User: The target is the MTTase N-terminal domain of tRNA-2-methylthio-N(6)-dimethylallyladenosine synthase from Desulforamulus reducens.

Target: KLYLIQSFGCQMNERDAESLAGMLEDLGYCPTSAQEEADIILLNTCCVRETAESKVFGLLGRLRKLKVAKPDLILGVCGCMSQQEDAAKRIRRSFPFVDLIFGTHNIHELPRMIHQVQE

Starting antibody Fv, numbered sequentially along each chain: VH: QVQLVQSGAEVKKPGASVKVSCKASGYTFTDYDINWVRQAPGQGLEWMGWIDPWDGETDYAQKVQGRVTMTADTSTSTAYMDLRSLRSDDTAVYYCARSYYYEDSNYLDVWGQGTTVTVSS VL: DIVMTQTPLSLSVTPGQPASISCKSSQSLFYKDGKNYLYWYLQKPGQPPQLLIYEASNRASGVPDRFSGSGSGTDFTLKISRVEAEDVGIYYCMQDLVTPYTFGQGTKVEIK

This is the structural model for those sequences.
């Protein structure tokens, strides 16, 4: 099983990315740099401006195409953009193929959320 | 106003390479993917791939995989498509087109004027 | 790859009469988000393609209301209620459900 974490925005994301990677590796995932090989992809966001939101939404549209081709792929959006109420709500409504949406305060819940999606 | 302006026509021999440029203006270049689509004489449209100028990520159509390299220079807001080992069936008009994102929809909204590449012995 | 098949490949229309173009995909373009990932483009003579219809039925900005798209799943239709001289060109359907993005063969529309 392979994972990919893509971080956007700022250096504060590095600690969260390390924590996410550690939890995934404890669950038996190994890292990959290739999106098409991953069994889980997490977008680790730190969105400060509207243009950064547009880039994340564009990437979600692109990842939709990958999820169509690989239905068992787990897609997640996390970080500070997902902590904002309006952005999280828009992701849930406009990108219903995203399996996981969680903020910086909920990072430690990742293993539980993965188990729930796999059920 | 959003605009994509491409380099001029090229005549090449089989086995050569061609590099087509696509200069963007009127928008933030790194916010949107650049797609390349070609059209052989009297034929339909064929998608070749895209590049994300933000991080340089690419996705190439399998038919051209291994022969194409797409790049972006953010300092000049210019995307490039380099096609190597040209064959006569690579003769086509090559278009760049911007992927526009609107309410989770993605479509090719602005196209360059096209660059004719002729490959002949 | 998703194969897109257009019919007819050529259409000659008296000005002011309707035209209809069919596009059939080799697999469903309808996804669980409620959308059909099907698009219509017009390529006028000597010009690059321009978007007419996105997500099967939505007109792009500036497209006249005589153009309409319909259909779902694998069968889609573009209709022109009254063909005008400026509508001459080649019409393409396209899917972006998965890469590679693929186009239909094109339908050439002419005025007779």
């Amino acid at each position: 099983k392979l994972y990919l974490i893509q971080s956007f925005g700022c250096q504060m994301n590095e600690r969260d990315a390390e924590s996410l990677a550690g939890m995934l590796e404890d669950l038996g995932y190994c890292p990959t740099s290739a999106q098409e090989e991953a069994d889980i992809i997490l977008l680790n966001t730190c969105c400060v401006r509207e243009t950064a939101e547009s880039k994340v939404f564009g990437l979600l549209g692109r990842l939709r195409k990958l999820k169509v081709a690989k239905p068992d792929l787990i897609l997640g959006v996390c970080g500070c953009m997902s902590q904002q109420e309006d952005a999280a709500k828009r992701i849930r409504r406009s990108f219903p193929f995203v399996d996981l949406i969680f903020g910086t305060h909920n990072i430690h819940e990742l293993p539980r959320m993965i188990h729930q999606v796999q059920e | 106003q959003v605009q994509l302006v491409q380099s001029g026509a090229e005549v090449k021999k089989p086995g050569a390479s061609v590099k087509v440029s696509c200069k963007a203006s009127g928008y933030t270049f790194t916010d949107y993917d650049i797609n390349w689509v070609r059209q052989a004489p009297g034929q339909g449209l064929e998608w070749m791939g895209w590049i994300d100028p933000w991080d340089g990520e690419t996705d190439y159509a399998q038919k051209v995989q291994g022969r194409v390299t797409m790049t972006a220079d953010t300092s000049t807001s210019t995307a490039y498509m380099d096609l190597r080992s040209l064959r006569s069936d690579d003769t086509a008009v090559y278009y760049c087109a911007r992927s526009y994102y609107y309410e989770d929809s993605n479509y090719l909204d602005v196209w360059g004027q096209g660059t004719t590449v002729t490959v002949s012995s | 790859d998703i194969v897109m098949t257009q019919t007819p490949l050529s259409l000659s229309v008296t000005p002011g009469q309707p035209a209809s173009i069919s596009c059939k995909s080799s697999q469903s373009l309808f996804y669980k988000d409620g959308k059909n990932y099907l698009y219509w483009y017009l390529q006028k003579p000597g010009q690059p393609p321009q978007l007419l219809i996105y997500e099967a039925s939505n007109r792009a900005s500036g497209v006249p209301d005589r153009f309409s798209g319909s259909g779902s799943g694998t069968d889609f239709t573009l209709k022109i209620s009254r063909v005008e001289a400026e509508d001459v060109g080649i019409y393409y359907c396209m899917q972006d459900l998965v890469t590679p993005y693929t186009f239909g063969q094109g339908t050439k529309v002419e005025i007779k």

All structures here are modeled, and every effect on binding is a prediction rather than a measurement.

What does light-chain Y37I do?

Model: Light-chain Y37, in CDR-L1, lies against target R64 and hydrogen-bonds to it. The variant is predicted to bind much more weakly than the start. It has no reliable modeled placement, but isoleucine lacks both the hydroxyl and the flat ring that probably suit this arginine.

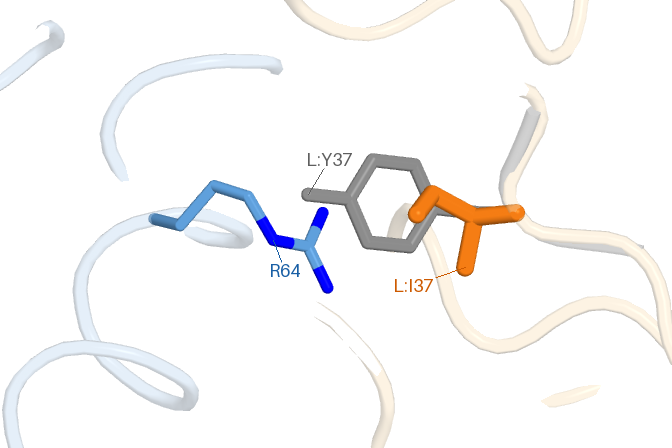
Light-chain Y37I overlaid on the earlier pose near target R64, with the old side chain gray, the new one orange and target residues blue. Dashes in these pictures mark polar contacts in a single prediction; the discussion ignores those that don't recur across predictions.

User: What about light-chain L97V?

Model: Light-chain L97, in CDR-L3, touches target V68 and makes a backbone hydrogen bond with target R64. The calculation strongly disfavors valine and leaves the binding geometry uncertain. A shorter side chain that branches next to the backbone may lose reach or distort the loop.

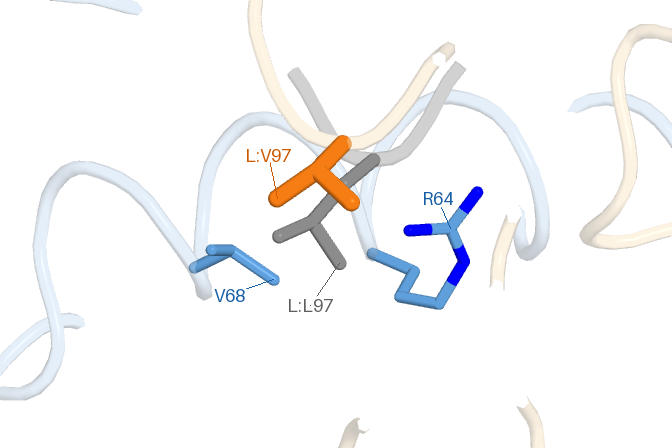
Light-chain L97V overlaid on the earlier pose, with target R64 and V68.

User: And heavy-chain E103D?

Model: Heavy-chain E103, in CDR-H3, only grazes target R90. This variant is a far poorer predicted binder and cannot be placed with confidence. Aspartate may hold the charge too far from the arginine, though so faint a contact hardly explains the size of the loss.

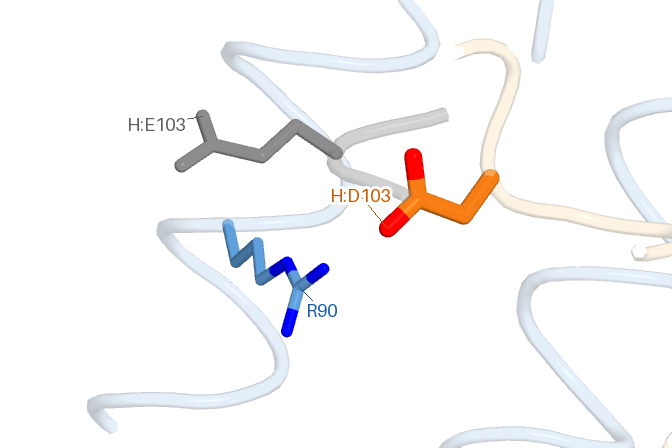
Heavy-chain E103D overlaid on the earlier pose, with target R90.

User: How does light-chain Y101W fare?

Model: Light-chain Y101, in CDR-L3, rests against target K65. With tryptophan, the antibody is predicted to bind much more weakly. No dependable complex emerges, perhaps because the larger ring does not fit.

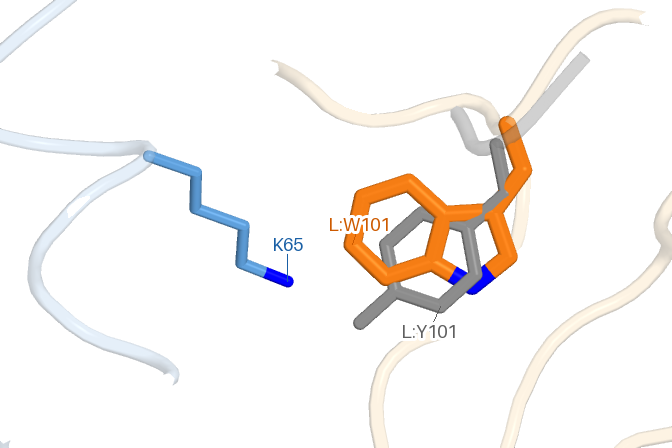
Light-chain Y101W beside target K65.

User: What happens with light-chain Y37Q?

Model: This replaces the tyrosine that both contacts and hydrogen-bonds to target R64. It is heavily disfavored by the calculation, so the start remains the current lead. The pose is unresolved, but since glutamine can also form hydrogen bonds, polarity alone seems no substitute for the ring.

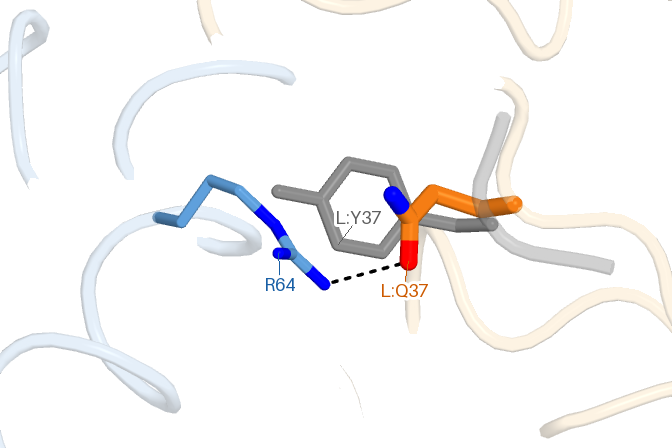
Light-chain Y37Q beside target R64.

User: What does heavy-chain N106E do?

Model: Heavy-chain N106, in CDR-H3, has only marginal contact with target K65. The variant is predicted to bind more tightly and becomes the current lead. The glutamate forms a salt bridge with that lysine, the likely source of the gain. This apparently outweighs two side effects: light-chain D96 loses its packing against target K65, and light-chain K32 comes near the like charge of target K67.

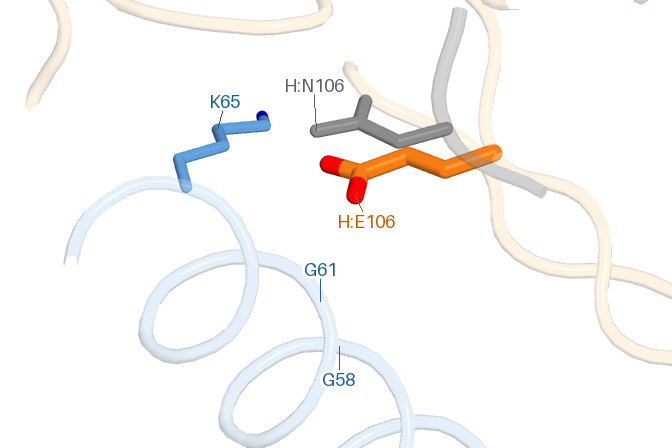
Heavy-chain N106E with target G58, G61 and K65.

User: And heavy-chain Y101Q on that background?

Model: In the current lead, heavy-chain Y101 of CDR-H3 sits against target F57 and F95. Glutamine makes a much poorer predicted binder, with no trustworthy pose. A flexible polar side chain probably cannot cover this nonpolar patch as a ring does.

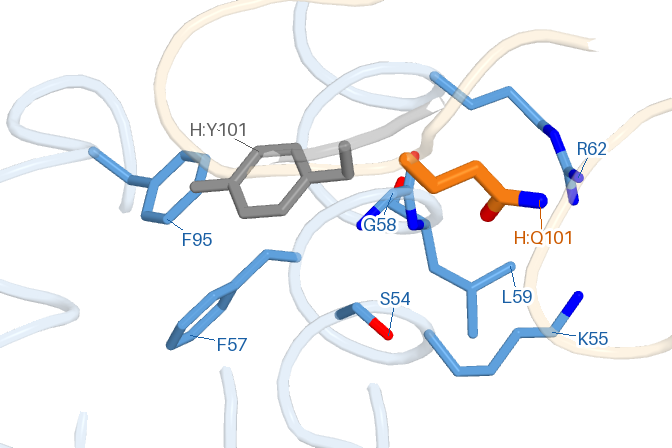
Heavy-chain Y101Q overlaid on the earlier pose, with target residues including F57, G58, R62 and F95.

User: What about heavy-chain S99Q?

Model: Heavy-chain S99, in CDR-H3, makes no consistent contact with the target. The edit is favored by the calculation and joins heavy-chain N106E in the current lead. The glutamine merely brushes target K65, but heavy-chain E106 gains a salt bridge with target R64, while heavy-chain Y101 leaves target F57 and F95. The benefit may therefore be indirect, through a repositioned loop.

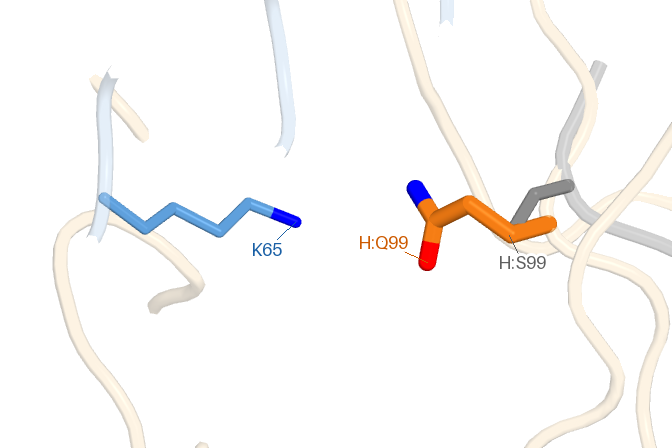
Heavy-chain S99Q near target K65.

User: How does light-chain Y37A compare?

Model: The tyrosine still provides packing and a hydrogen bond to target R64. The alanine variant is predicted to bind more weakly than the current lead. Alanine scarcely reaches that arginine, which now forms a salt bridge with light-chain D96. The added charge pair apparently cannot make up for the missing ring and hydroxyl.

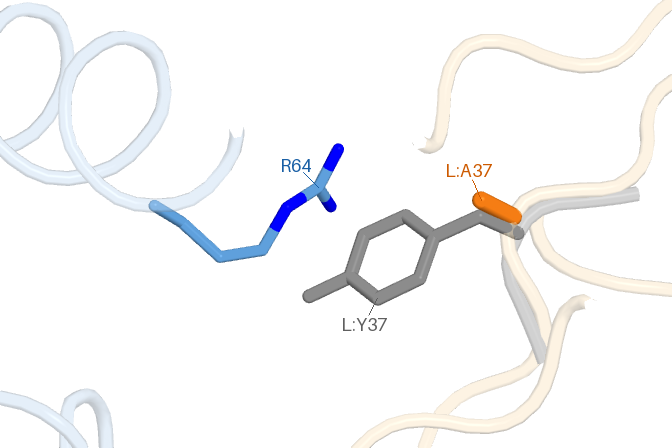
Light-chain Y37A beside target R64.

User: And light-chain D33Q?

Model: Light-chain D33, in CDR-L1, lies against target P96. The calculation disfavors this edit. Glutamine holds no lasting contact, and neighboring light-chain K32 comes away from target F97, suggesting that the short aspartate helps seat this stretch of the loop.

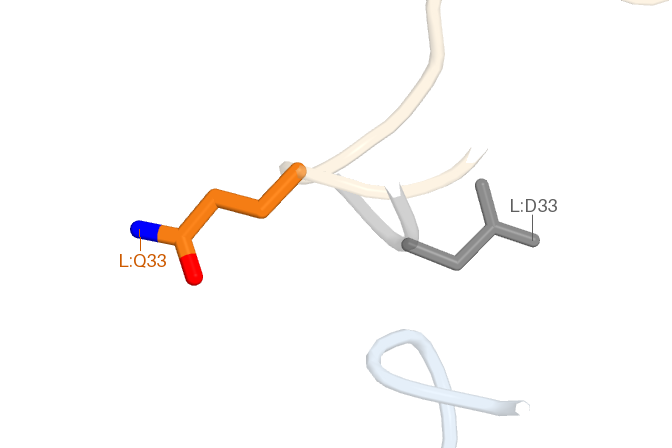
Light-chain D33Q, with the earlier binder overlaid on the new pose and no target residue close enough to draw.

User: What does heavy-chain Y101F do?

Model: In the current lead, this tyrosine rests on target G58. Predicted binding is essentially unchanged, and the edit is not kept. Phenylalanine retains that contact and also meets target F57. Taken with the glutamine variant, this suggests that the ring matters more than the hydroxyl at this stage.

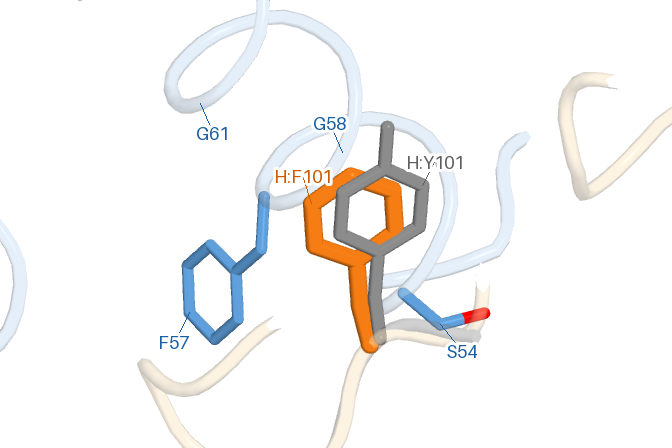
Heavy-chain Y101F with target S54, F57, G58 and G61.

User: What about heavy-chain D55E?

Model: Heavy-chain D55, in CDR-H2, just skims target Q6. The variant is a comparable predicted binder, so the current lead stands. Glutamate finds no steady partner, and losing such a light contact probably costs little.

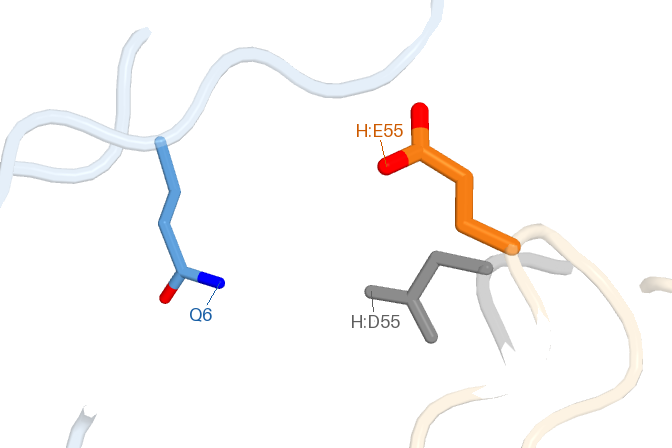
Heavy-chain D55E near target Q6.

User: How does light-chain L97Q fare?

Model: The leucine contacts target V68 and has its backbone hydrogen bond with target R64. The calculation shows no real preference, and leucine stays. Glutamine preserves both interactions and adds a hydrogen bond to the same arginine, perhaps offset by the cost of shedding water. Unlike valine, both residues are unbranched next to the backbone, so shape and reach may matter more here than polarity.

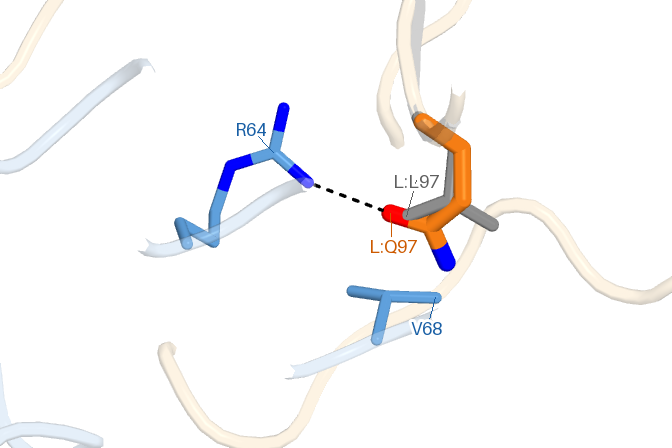
Light-chain L97Q with target R64 and V68.

User: And heavy-chain Y102S?

Model: Heavy-chain Y102, in CDR-H3, has no persistent target contact. Serine gives a better predicted binder, which becomes the current lead. It only grazes target F57 and F95, but adjacent heavy-chain Y101 now lies against target G61 and R62 and hydrogen-bonds to target K65. Heavy-chain D104 meanwhile loses contact with target S94. Removing a bulky ring plausibly lets its neighbor settle against the target helix.

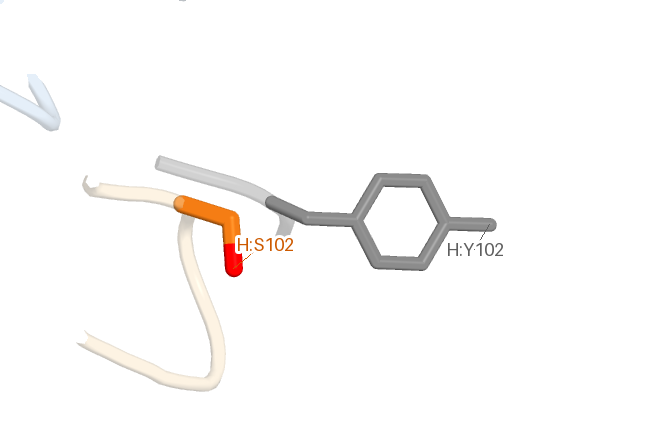
Heavy-chain Y102S, with no target residue near enough to draw.

User: What happens with light-chain K32V?

Model: Light-chain K32, in CDR-L1, leans on target F97. Predicted binding stays about level, and the edit is not carried forward. Valine makes only glancing contact with target P96 and F97, so the lysine's packing seems dispensable.

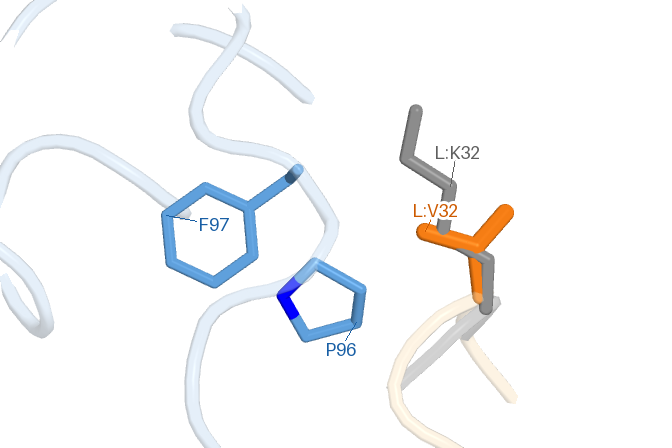
Light-chain K32V with target P96 and F97.

User: Which design comes out best overall?

Model: The variant with heavy-chain S99Q+Y102S+N106E and the original light chain. It is predicted to bind much more tightly than the start, and its interface is modeled with confidence.

Final sequence: VH: QVQLVQSGAEVKKPGASVKVSCKASGYTFTDYDINWVRQAPGQGLEWMGWIDPWDGETDYAQKVQGRVTMTADTSTSTAYMDLRSLRSDDTAVYYCARQYYSEDSEYLDVWGQGTTVTVSS VL: DIVMTQTPLSLSVTPGQPASISCKSSQSLFYKDGKNYLYWYLQKPGQPPQLLIYEASNRASGVPDRFSGSGSGTDFTLKISRVEAEDVGIYYCMQDLVTPYTFGQGTKVEIK

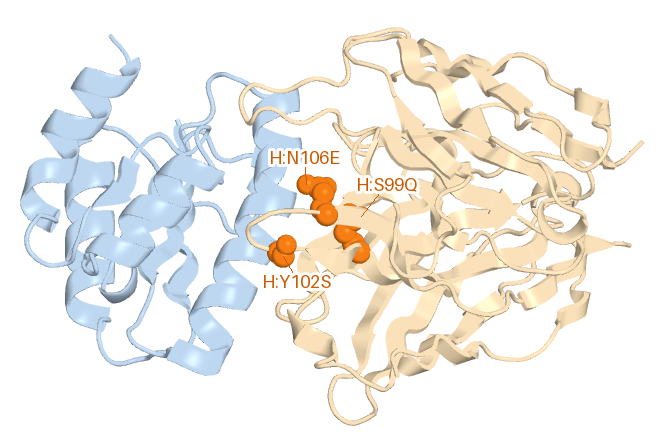
The whole final complex, with the target pale blue, the binder pale orange and the side chains of heavy-chain S99Q+Y102S+N106E as orange spheres.

User: What does this target want from a binder?

Model: The predictions favor acidic and aromatic side chains around its basic helical surface. In the final model, heavy-chain D33 and D52 pair with target R62, heavy-chain E106 with target R64 and K65, heavy-chain E103 with target R90, and light-chain D96 with target K65.

Rings lie along the long basic side chains: light-chain Y37 on target R64, light-chain Y101 on target K65, heavy-chain W50 and Y101 on target R62, and heavy-chain W54 on target K55. Light-chain Y31, L97 and V98 cover target V68. Several of these positions are never edited, so their roles rest on modeled contacts alone.

In the heavy chain, the calculation favors glutamate at 103 and 106, an aromatic ring at 101, and glutamine at 99 with a small serine at 102, both of which probably help their neighbors engage. In the light chain, it favors tyrosine at 37 and 101, aspartate at 33, and leucine or glutamine at 97. It argues against removing the ring at light-chain 37 or heavy-chain 101, enlarging it at light-chain 101, and shortening the side chain at heavy-chain 103 or light-chain 97.